User: The target is the tail terminator from Cohnella.

Target sequence: MTTIFEVREAVIGTIGEAFPGMPILAEEIPQEQARPFFFVKDLPVVHSRIMGRRYVRSHSYEVQYFPSSIEGANQEILDVAERLTELLEQIRLGSGNLRGKGMRFETVEGVLRFMVTTDIHVFKTKEPVPLMGSASFKERVE

Starting binder: DYYSFKFINQIQPYLDDPRARRILEKADRAAEDAGSVAEFFAEMEKLEKEFKEFLRDLRRRARQ

A model of the two together, with the target as the first chain:
Amino acid sequence: MTTIFEVREAVIGTIGEAFPGMPILAEEIPQEQARPFFFVKDLPVVHSRIMGRRYVRSHSYEVQYFPSSIEGANQEILDVAERLTELLEQIRLGSGNLRGKGMRFETVEGVLRFMVTTDIHVFKTKEPVPLMGSASFKERVE
Amino acid sequence: DYYSFKFINQIQPYLDDPRARRILEKADRAAEDAGSVAEFFAEMEKLEKEFKEFLRDLRRRARQ
């Protein structure tokens, strides 16, 4: 079962491979955190029925980028946003990839806020139908 | 209970190909029709093999 934690770690890992040595935070931003860095914020997970017994668990993230300088940061921010757009179409999870979608970004108070969603398909199995239980099967085989 | 299968997530980009769509349709049918979790998993294992064969064929054709 692909877990919520595994999906988050896949997103963080994919970014980390593309930005070697870049700090990527997910819990808190320390008061003295040196720039540049990413902060990855988990958004609510949405669980939706798609067809029959198949559901989609949609995992959404806000990837924040804190640029290295205050002056000229707009170009740095746009460069990072373009790189994230290309990068996050394919989010590495083990030997396979998840597809990033629904991407959009904005700049708020000099910080890039980049949105991405990836979907995990899951199946709800049918509960076993009691067909007479073990006694019924014993009669048939005997 | 809910179960996830890596190949079901991996197949999503290939659904323009009718062979990939057929594999996914069989998975959805297996979830509906299987009488037990074990029967469902056995069918999903078979479909995973079909998906891996599909990928190998796709890669072979891309070299031509």

All structures and binding outcomes here are a model's predictions, not assay measurements.

What does the binder edit L24K do?

Reply: Leu24, in the binder's second helix, rests against target Arg54. With lysine there, the design ranks far lower, and the model cannot place it reliably. Putting a positive charge beside arginine probably trades nonpolar packing for repulsion. The starting binder remains the parent sequence.

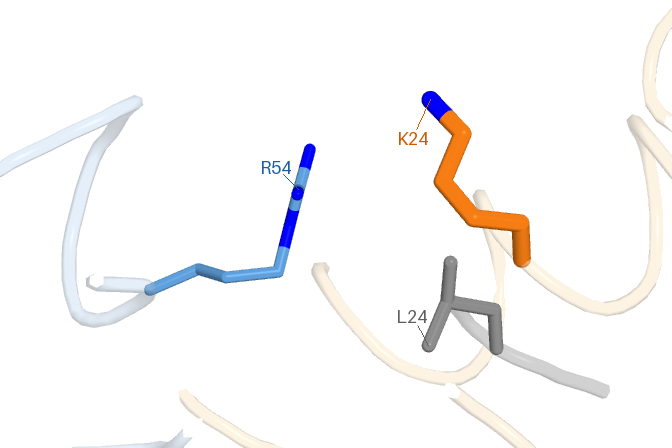
L24K near target Arg54, with the old side chain gray, the new one orange and the target blue. Dashes in these pictures mark polar contacts in a single prediction; the text goes by what most predictions agree on, which may be fewer bonds.

User: What about N9T together with D28E?

Reply: Binder Asn9, in the first helix, touches target Leu98 and Ile120 and hydrogen-bonds to the His121 backbone. Binder Asp28, in the second, forms a salt bridge with target Arg54. This design ranks lower and is dropped. Thr9 keeps the hydrogen bond but loses the packing, while Glu28 keeps the bridge and adds packing against target Arg54 and Phe123. The loss at position 9 may be responsible, but the edits are not separated.

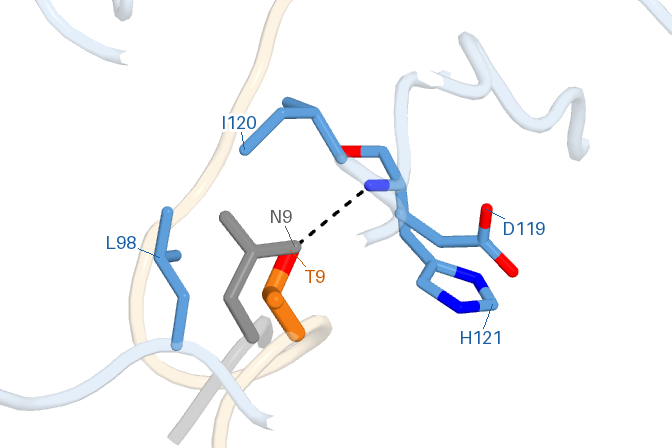
N9T beside target Leu98, Asp119, Ile120 and His121.

User: How does I8V fare?

Reply: Ile8, in the binder's first helix, lies against target His121 and Phe123. The rank hardly moves, so isoleucine stays. Valine reaches both residues, and binder Pro13 gains contact with target Arg99. A branched nonpolar side chain one carbon smaller seems sufficient.

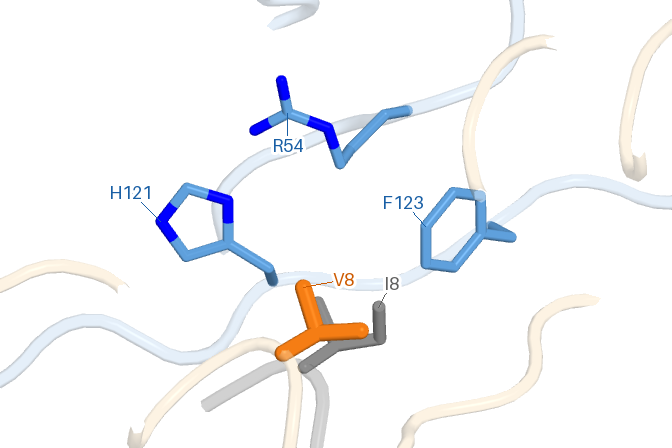
I8V with target Arg54, His121 and Phe123.

User: And Y3Q?

Reply: Tyr3, in the binder's opening loop, pairs backbone to backbone with target Phe123 and touches Thr125. The design ranks higher and becomes the parent sequence. Gln3 preserves both contacts, and binder Asp28 gains packing against target Met51 and Arg54. Backbone pairing needs no aromatic ring, though the unchanged local contacts do not explain the gain.

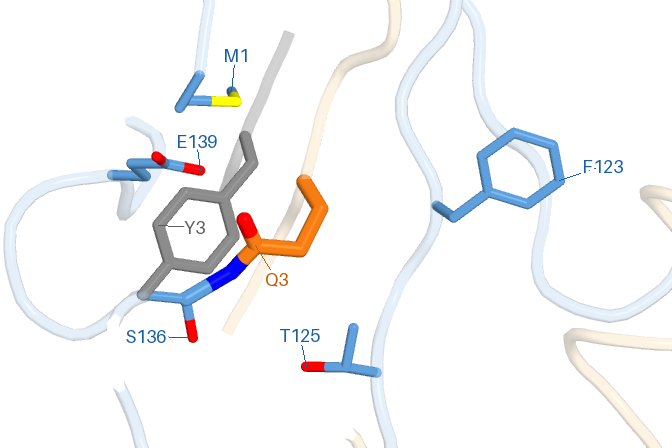
Y3Q near target Met1, Phe123 and Thr125.

User: What happens with A27S and V37F?

Reply: Binder Ala27, in the second helix, only grazes target Phe123, and binder Val37, in the third, brushes target Thr125 and Lys126. The design ranks about level with the parent sequence, and neither edit is kept. Ser27 still makes little contact. Phe37 spreads over target Thr125, Glu127, Val129, Pro130 and Phe137, with a backbone hydrogen bond to Glu127, while binder Gln3 loses target Thr125. More contact does not necessarily improve predicted binding.

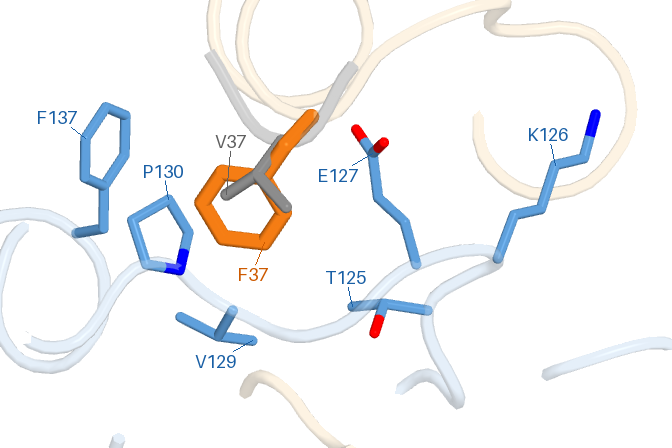
V37F among target Thr125, Lys126, Glu127, Val129, Pro130 and Phe137.

User: What about D1S with S4E?

Reply: In the binder's opening loop, Asp1 hydrogen-bonds through its backbone to target Thr125, while binder Ser4 touches target Met1 and bonds to the Thr2 backbone. The pair ranks higher, and both edits join Y3Q in the parent sequence. Ser1 keeps the same bonds. Glu4 gives up target Met1 but retains the backbone bond, adds another hydrogen bond to Thr2, and lies against Thr2 and Ile120. Its longer reach plausibly helps, although Ser1 may also contribute.

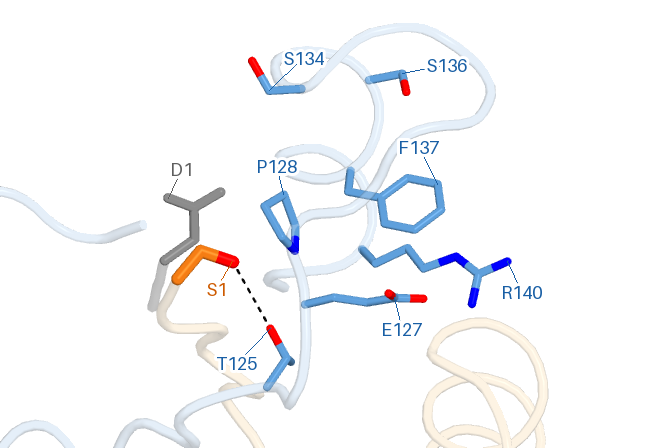
D1S near target Thr125, Glu127 and Pro128.

User: What does K49R do?

Reply: Lys49, in the binder's third helix, has no lasting contact with the target. The rank is essentially unchanged, and lysine stays. Arginine finds no steady partner either, as might be expected for a swap that preserves charge away from the interface.

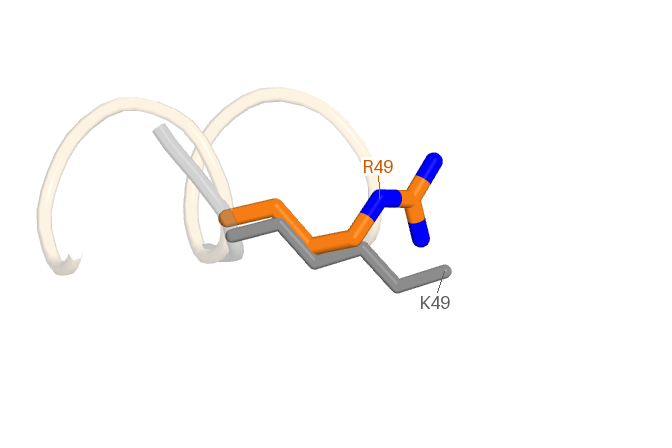
K49R, with no target residue close enough to draw.

User: And P13D?

Reply: Pro13, in a binder loop, leans on target Arg99. This design ranks about the same and is not carried forward. Asp13 makes a salt bridge with that arginine, but the cost of shedding water and losing proline's rigidity may cancel the benefit.

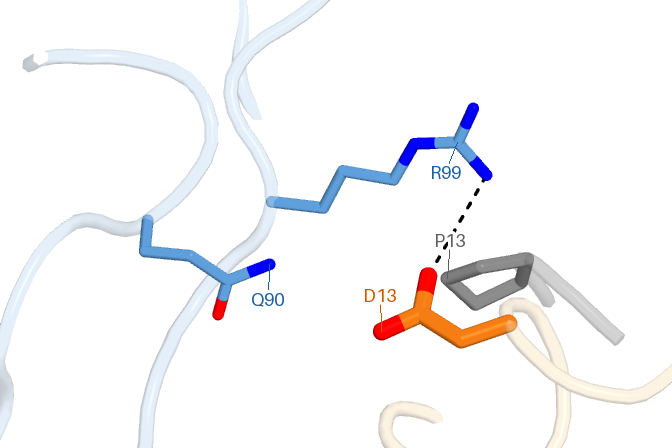
P13D beside target Gln90 and Arg99.

User: How does A27Q fare?

Reply: Binder Ala27 makes only glancing contact with target Phe123. Glutamine ranks far lower, with no dependable bound arrangement, so alanine stays. Since serine is tolerated alongside V37F, this position may have room only for a small side chain.

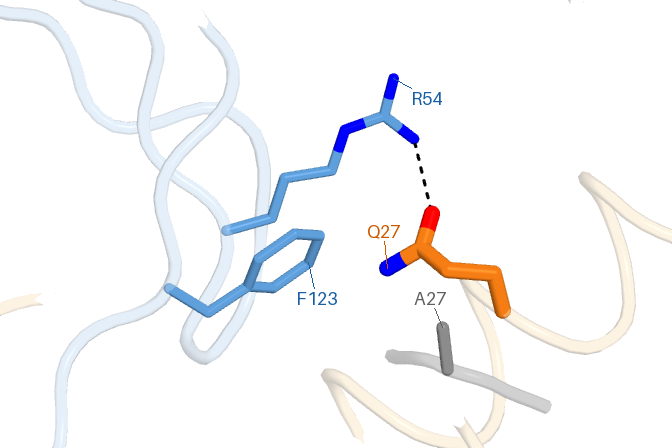
A27Q near target Arg54 and Phe123.

User: What about Y2M and D28N?

Reply: Tyr2, in the binder's opening loop, nestles among target His47, Tyr55, Val122 and Lys124. Binder Asp28 touches target Met51 and Arg54 and forms the salt bridge with the latter. The design ranks lower and is set aside. Met2 loses target His47, while Asn28 keeps target Met51 but offers Arg54 only a hydrogen bond. Losing the broad ring, the negative charge or both could account for the drop.

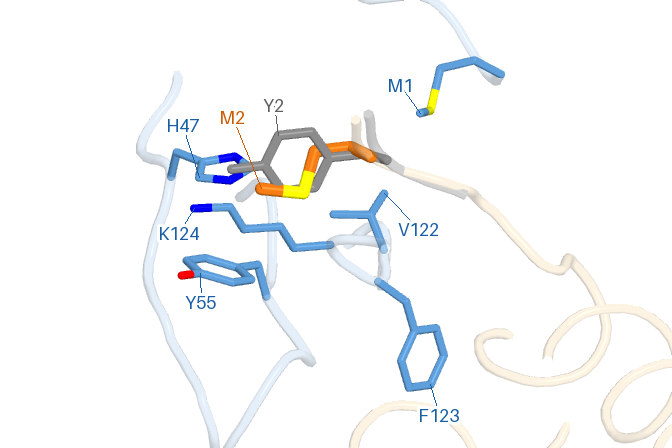
Y2M among target His47, Tyr55, Val122 and Lys124.

User: What happens with E4F plus A27T?

Reply: Binder Glu4 hydrogen-bonds to target Thr2 and touches Thr2 and Ile120, while binder Ala27 skims target Phe123. Together the edits rank far lower, and neither stays. Phe4 retains the packing but has no polar group for the hydrogen bonds. Thr27 still hardly meets the target, though its branch may crowd the helix. Either edit could be at fault, and a new hydrogen bond from binder Lys6 to target Ser95 does not compensate.

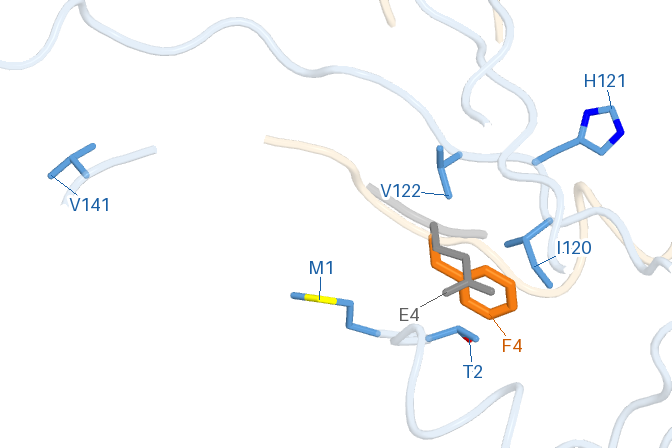
E4F near target Met1, Thr2 and Ile120.

User: And A31N with A34E?

Reply: Ala31, in the binder's second helix, sits against target Arg53 and Phe123. Binder Ala34, in the following loop, bonds through its backbone to target Lys126. The result ranks far lower and is discarded. Asn31 keeps its neighbors, but binder Glu34 and Glu32 lose their backbone bonds to target Lys126, which pass to binder Asp33 and Gly35. That suggests an unfavorable loop rearrangement, without showing which edit causes it.

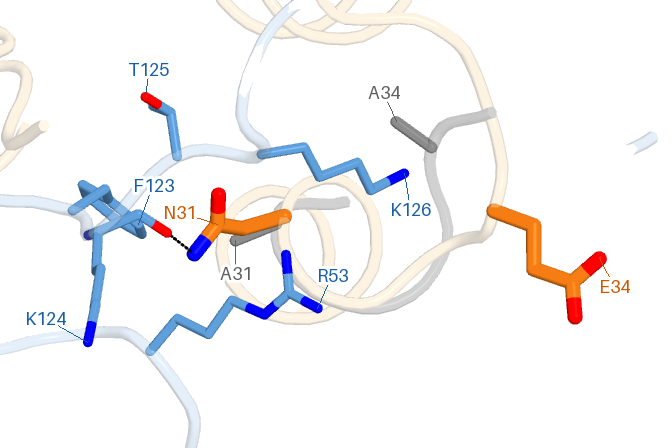
A31N and A34E near target Arg53, Phe123 and Lys126.

User: What does N9M do?

Reply: In the parent sequence, Asn9 touches target Leu98 and hydrogen-bonds to the His121 backbone. Methionine ranks lower, so asparagine remains. Met9 lies against target Ile120 and His121 but loses both earlier contacts. Taken with the threonine design, this suggests that asparagine suits the site by combining a hydrogen bond with packing.

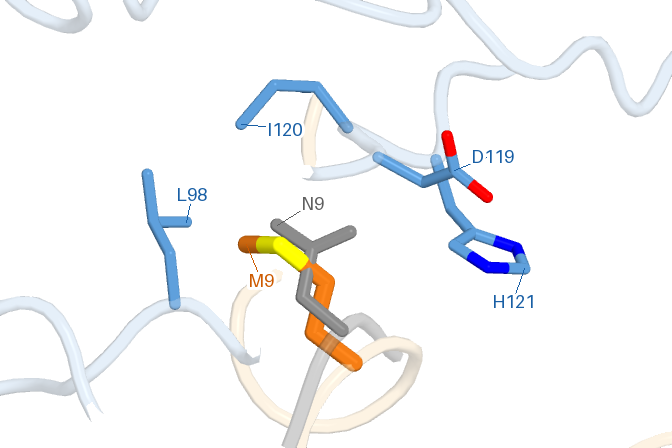
N9M beside target Leu98, Ile120 and His121.

User: How about Q3M?

Reply: Binder Gln3 pairs with the backbone of target Phe123 and touches Thr125. There is no real change in rank, and glutamine stays. Met3 keeps both contacts. Tyrosine, glutamine and methionine all support the pairing, with the two slender, flexible side chains apparently fitting better.

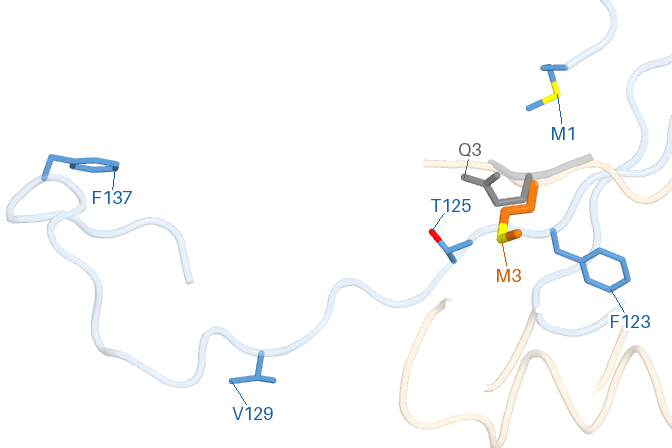
Q3M near target Met1, Phe123 and Thr125.

User: What happens with L24A and E32F?

Reply: Both are in the binder's second helix. Leu24 rests on target Arg54, while binder Glu32 touches target Arg53, bonds to its backbone, and uses its own backbone to bond to target Lys126. The design ranks far lower and is rejected. No reliable placement emerges, so new contacts are unknown. Alanine may leave a packing gap, and phenylalanine cannot supply glutamate's side-chain hydrogen bond, but their effects cannot be told apart.

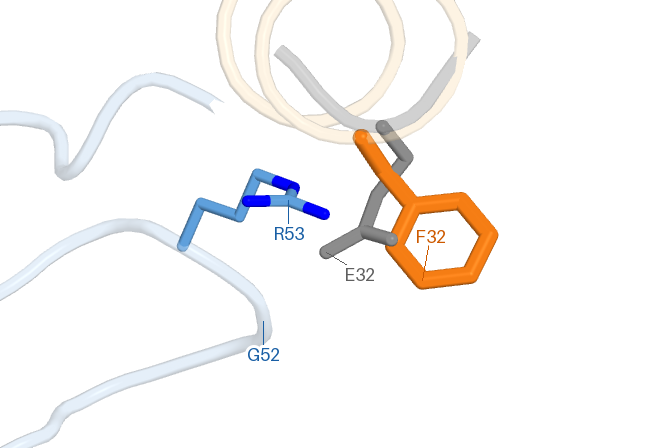
E32F laid onto the parent sequence's pose, beside target Gly52 and Arg53.

User: And A31Q?

Reply: Binder Ala31 tucks against target Arg53 and Phe123. The edit ranks lower and is left out. Gln31 reaches instead to target Thr125 and Lys126, bonding to the Lys124 and Lys126 backbones, while binder Glu32 loses its hydrogen bonds to target Arg53 and Lys126. Alanine probably allows a close fit that is worth more than the new bonds.

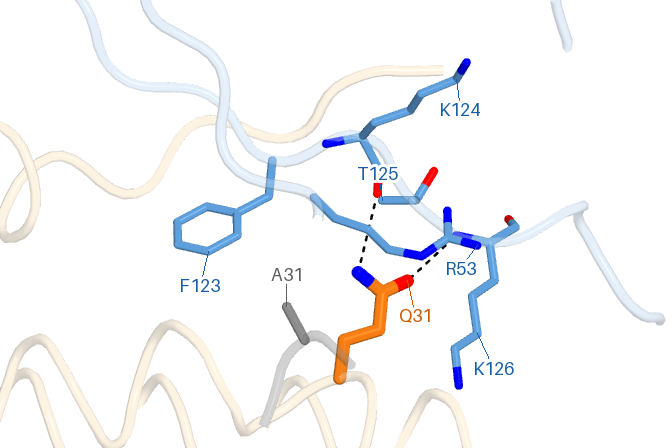
A31Q among target Arg53, Phe123, Lys124, Thr125 and Lys126.

User: What about Y2Q with I8Y?

Reply: Binder Tyr2 contacts target His47, Tyr55, Val122 and Lys124, and binder Ile8 contacts target His121 and Phe123. This combination ranks far lower, leaving the parent sequence unchanged. The model settles on no trustworthy complex. Removing a ring at position 2 may cost packing, and adding one at position 8 may cause crowding, but neither is tested alone.

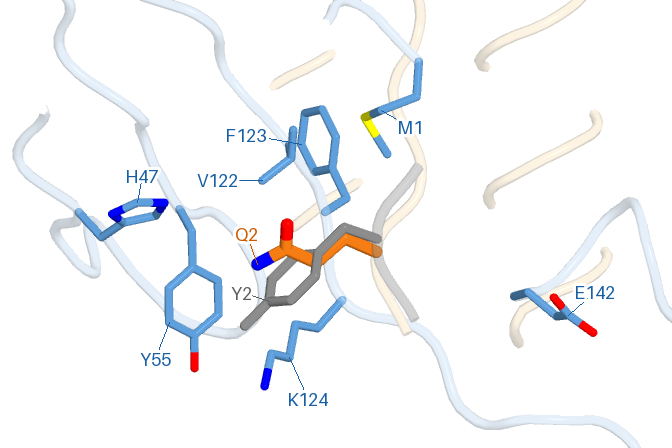
Y2Q among target His47, Tyr55, Val122 and Lys124.

User: How do E4D and M44S fare?

Reply: Binder Glu4 bonds to target Thr2 and reaches Ile120, while Met44, in the binder's third helix, presses on target Phe123. The design ranks lower and is not kept. Asp4 retains the hydrogen bonds but trades target Ile120 for Met1, and Ser44 has no steady target contact. The binder shifts, separating its Ile8, Pro13 and Leu24 from target Phe123, Arg99 and Arg54, respectively. Losing methionine's nonpolar bulk may unsettle the interface, though the shorter acid could also matter.

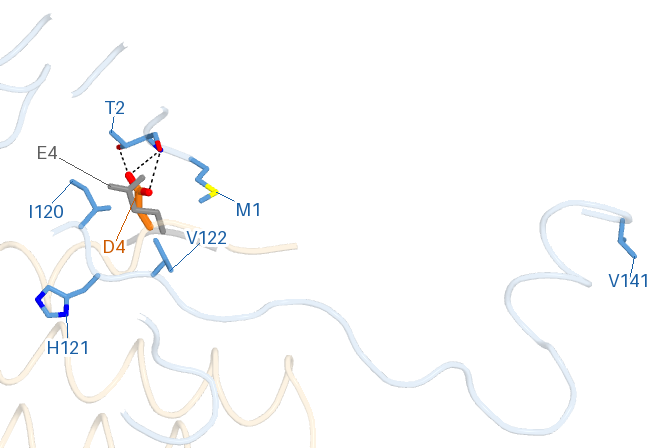
E4D near target Met1, Thr2 and Ile120.

User: What does E4Y do?

Reply: Binder Glu4 supplies hydrogen bonds to target Thr2 and packing against Thr2 and Ile120. Tyrosine ranks far lower, so glutamate stays. The binder's placement becomes uncertain. This single edit suggests that a bulky ring fits poorly here, in line with the design containing E4F.

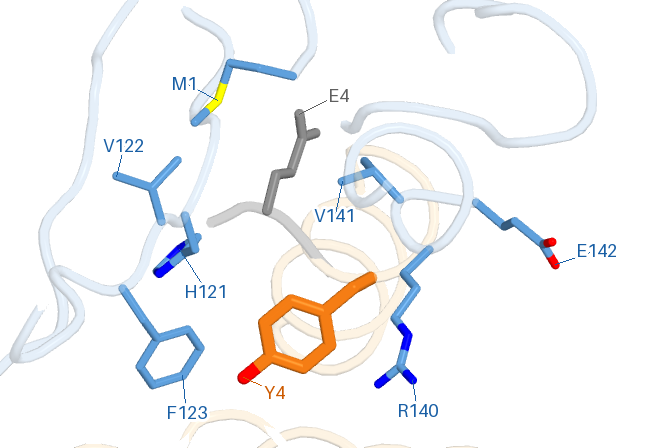
E4Y laid onto the parent sequence's pose, near target Met1, His121, Val122 and Phe123.

User: Which design is best overall?

Reply: The design carrying D1S, Y3Q and S4E, which ranks higher than the start and has a confidently predicted interface.

Its sequence is: SYQEFKFINQIQPYLDDPRARRILEKADRAAEDAGSVAEFFAEMEKLEKEFKEFLRDLRRRARQ

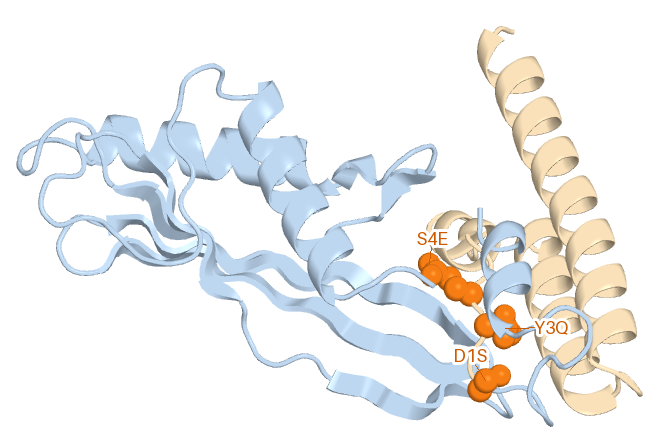
The final complex, with the target pale blue, the binder pale orange and the side chains that differ from the start as orange spheres.

User: What does this target want from a binder?

Reply: The predictions favor an opening loop whose backbone, at binder positions 1 and 3, pairs with target Thr125 and Phe123. Within that loop they favor aromatic Tyr2, glutamine or methionine at position 3, and Glu4, long and polar enough to bond to target Thr2 while touching Ile120.

They also favor nonpolar cover for target Phe123 from binder Phe5, Ile8, Ala31, Phe40 and Met44. Valine serves at position 8, while Phe5 and Phe40 are untested. Binder Asn9 offers an amide to the backbone of target His121, binder Leu24 and Asp28 give target Arg54 packing and a negative charge, and binder Glu32 bonds to target Arg53 and Lys126. Several of these preferences rest on paired edits.

The predictions argue against lysine at binder position 24, rings at position 4, long side chains at positions 27 and 31, and giving up the amide at position 9. Extra contacts at positions 13 and 37 bring no evident gain in predicted binding, so preserving the close fit around target Phe123 and Arg54 appears to matter more than enlarging the interface.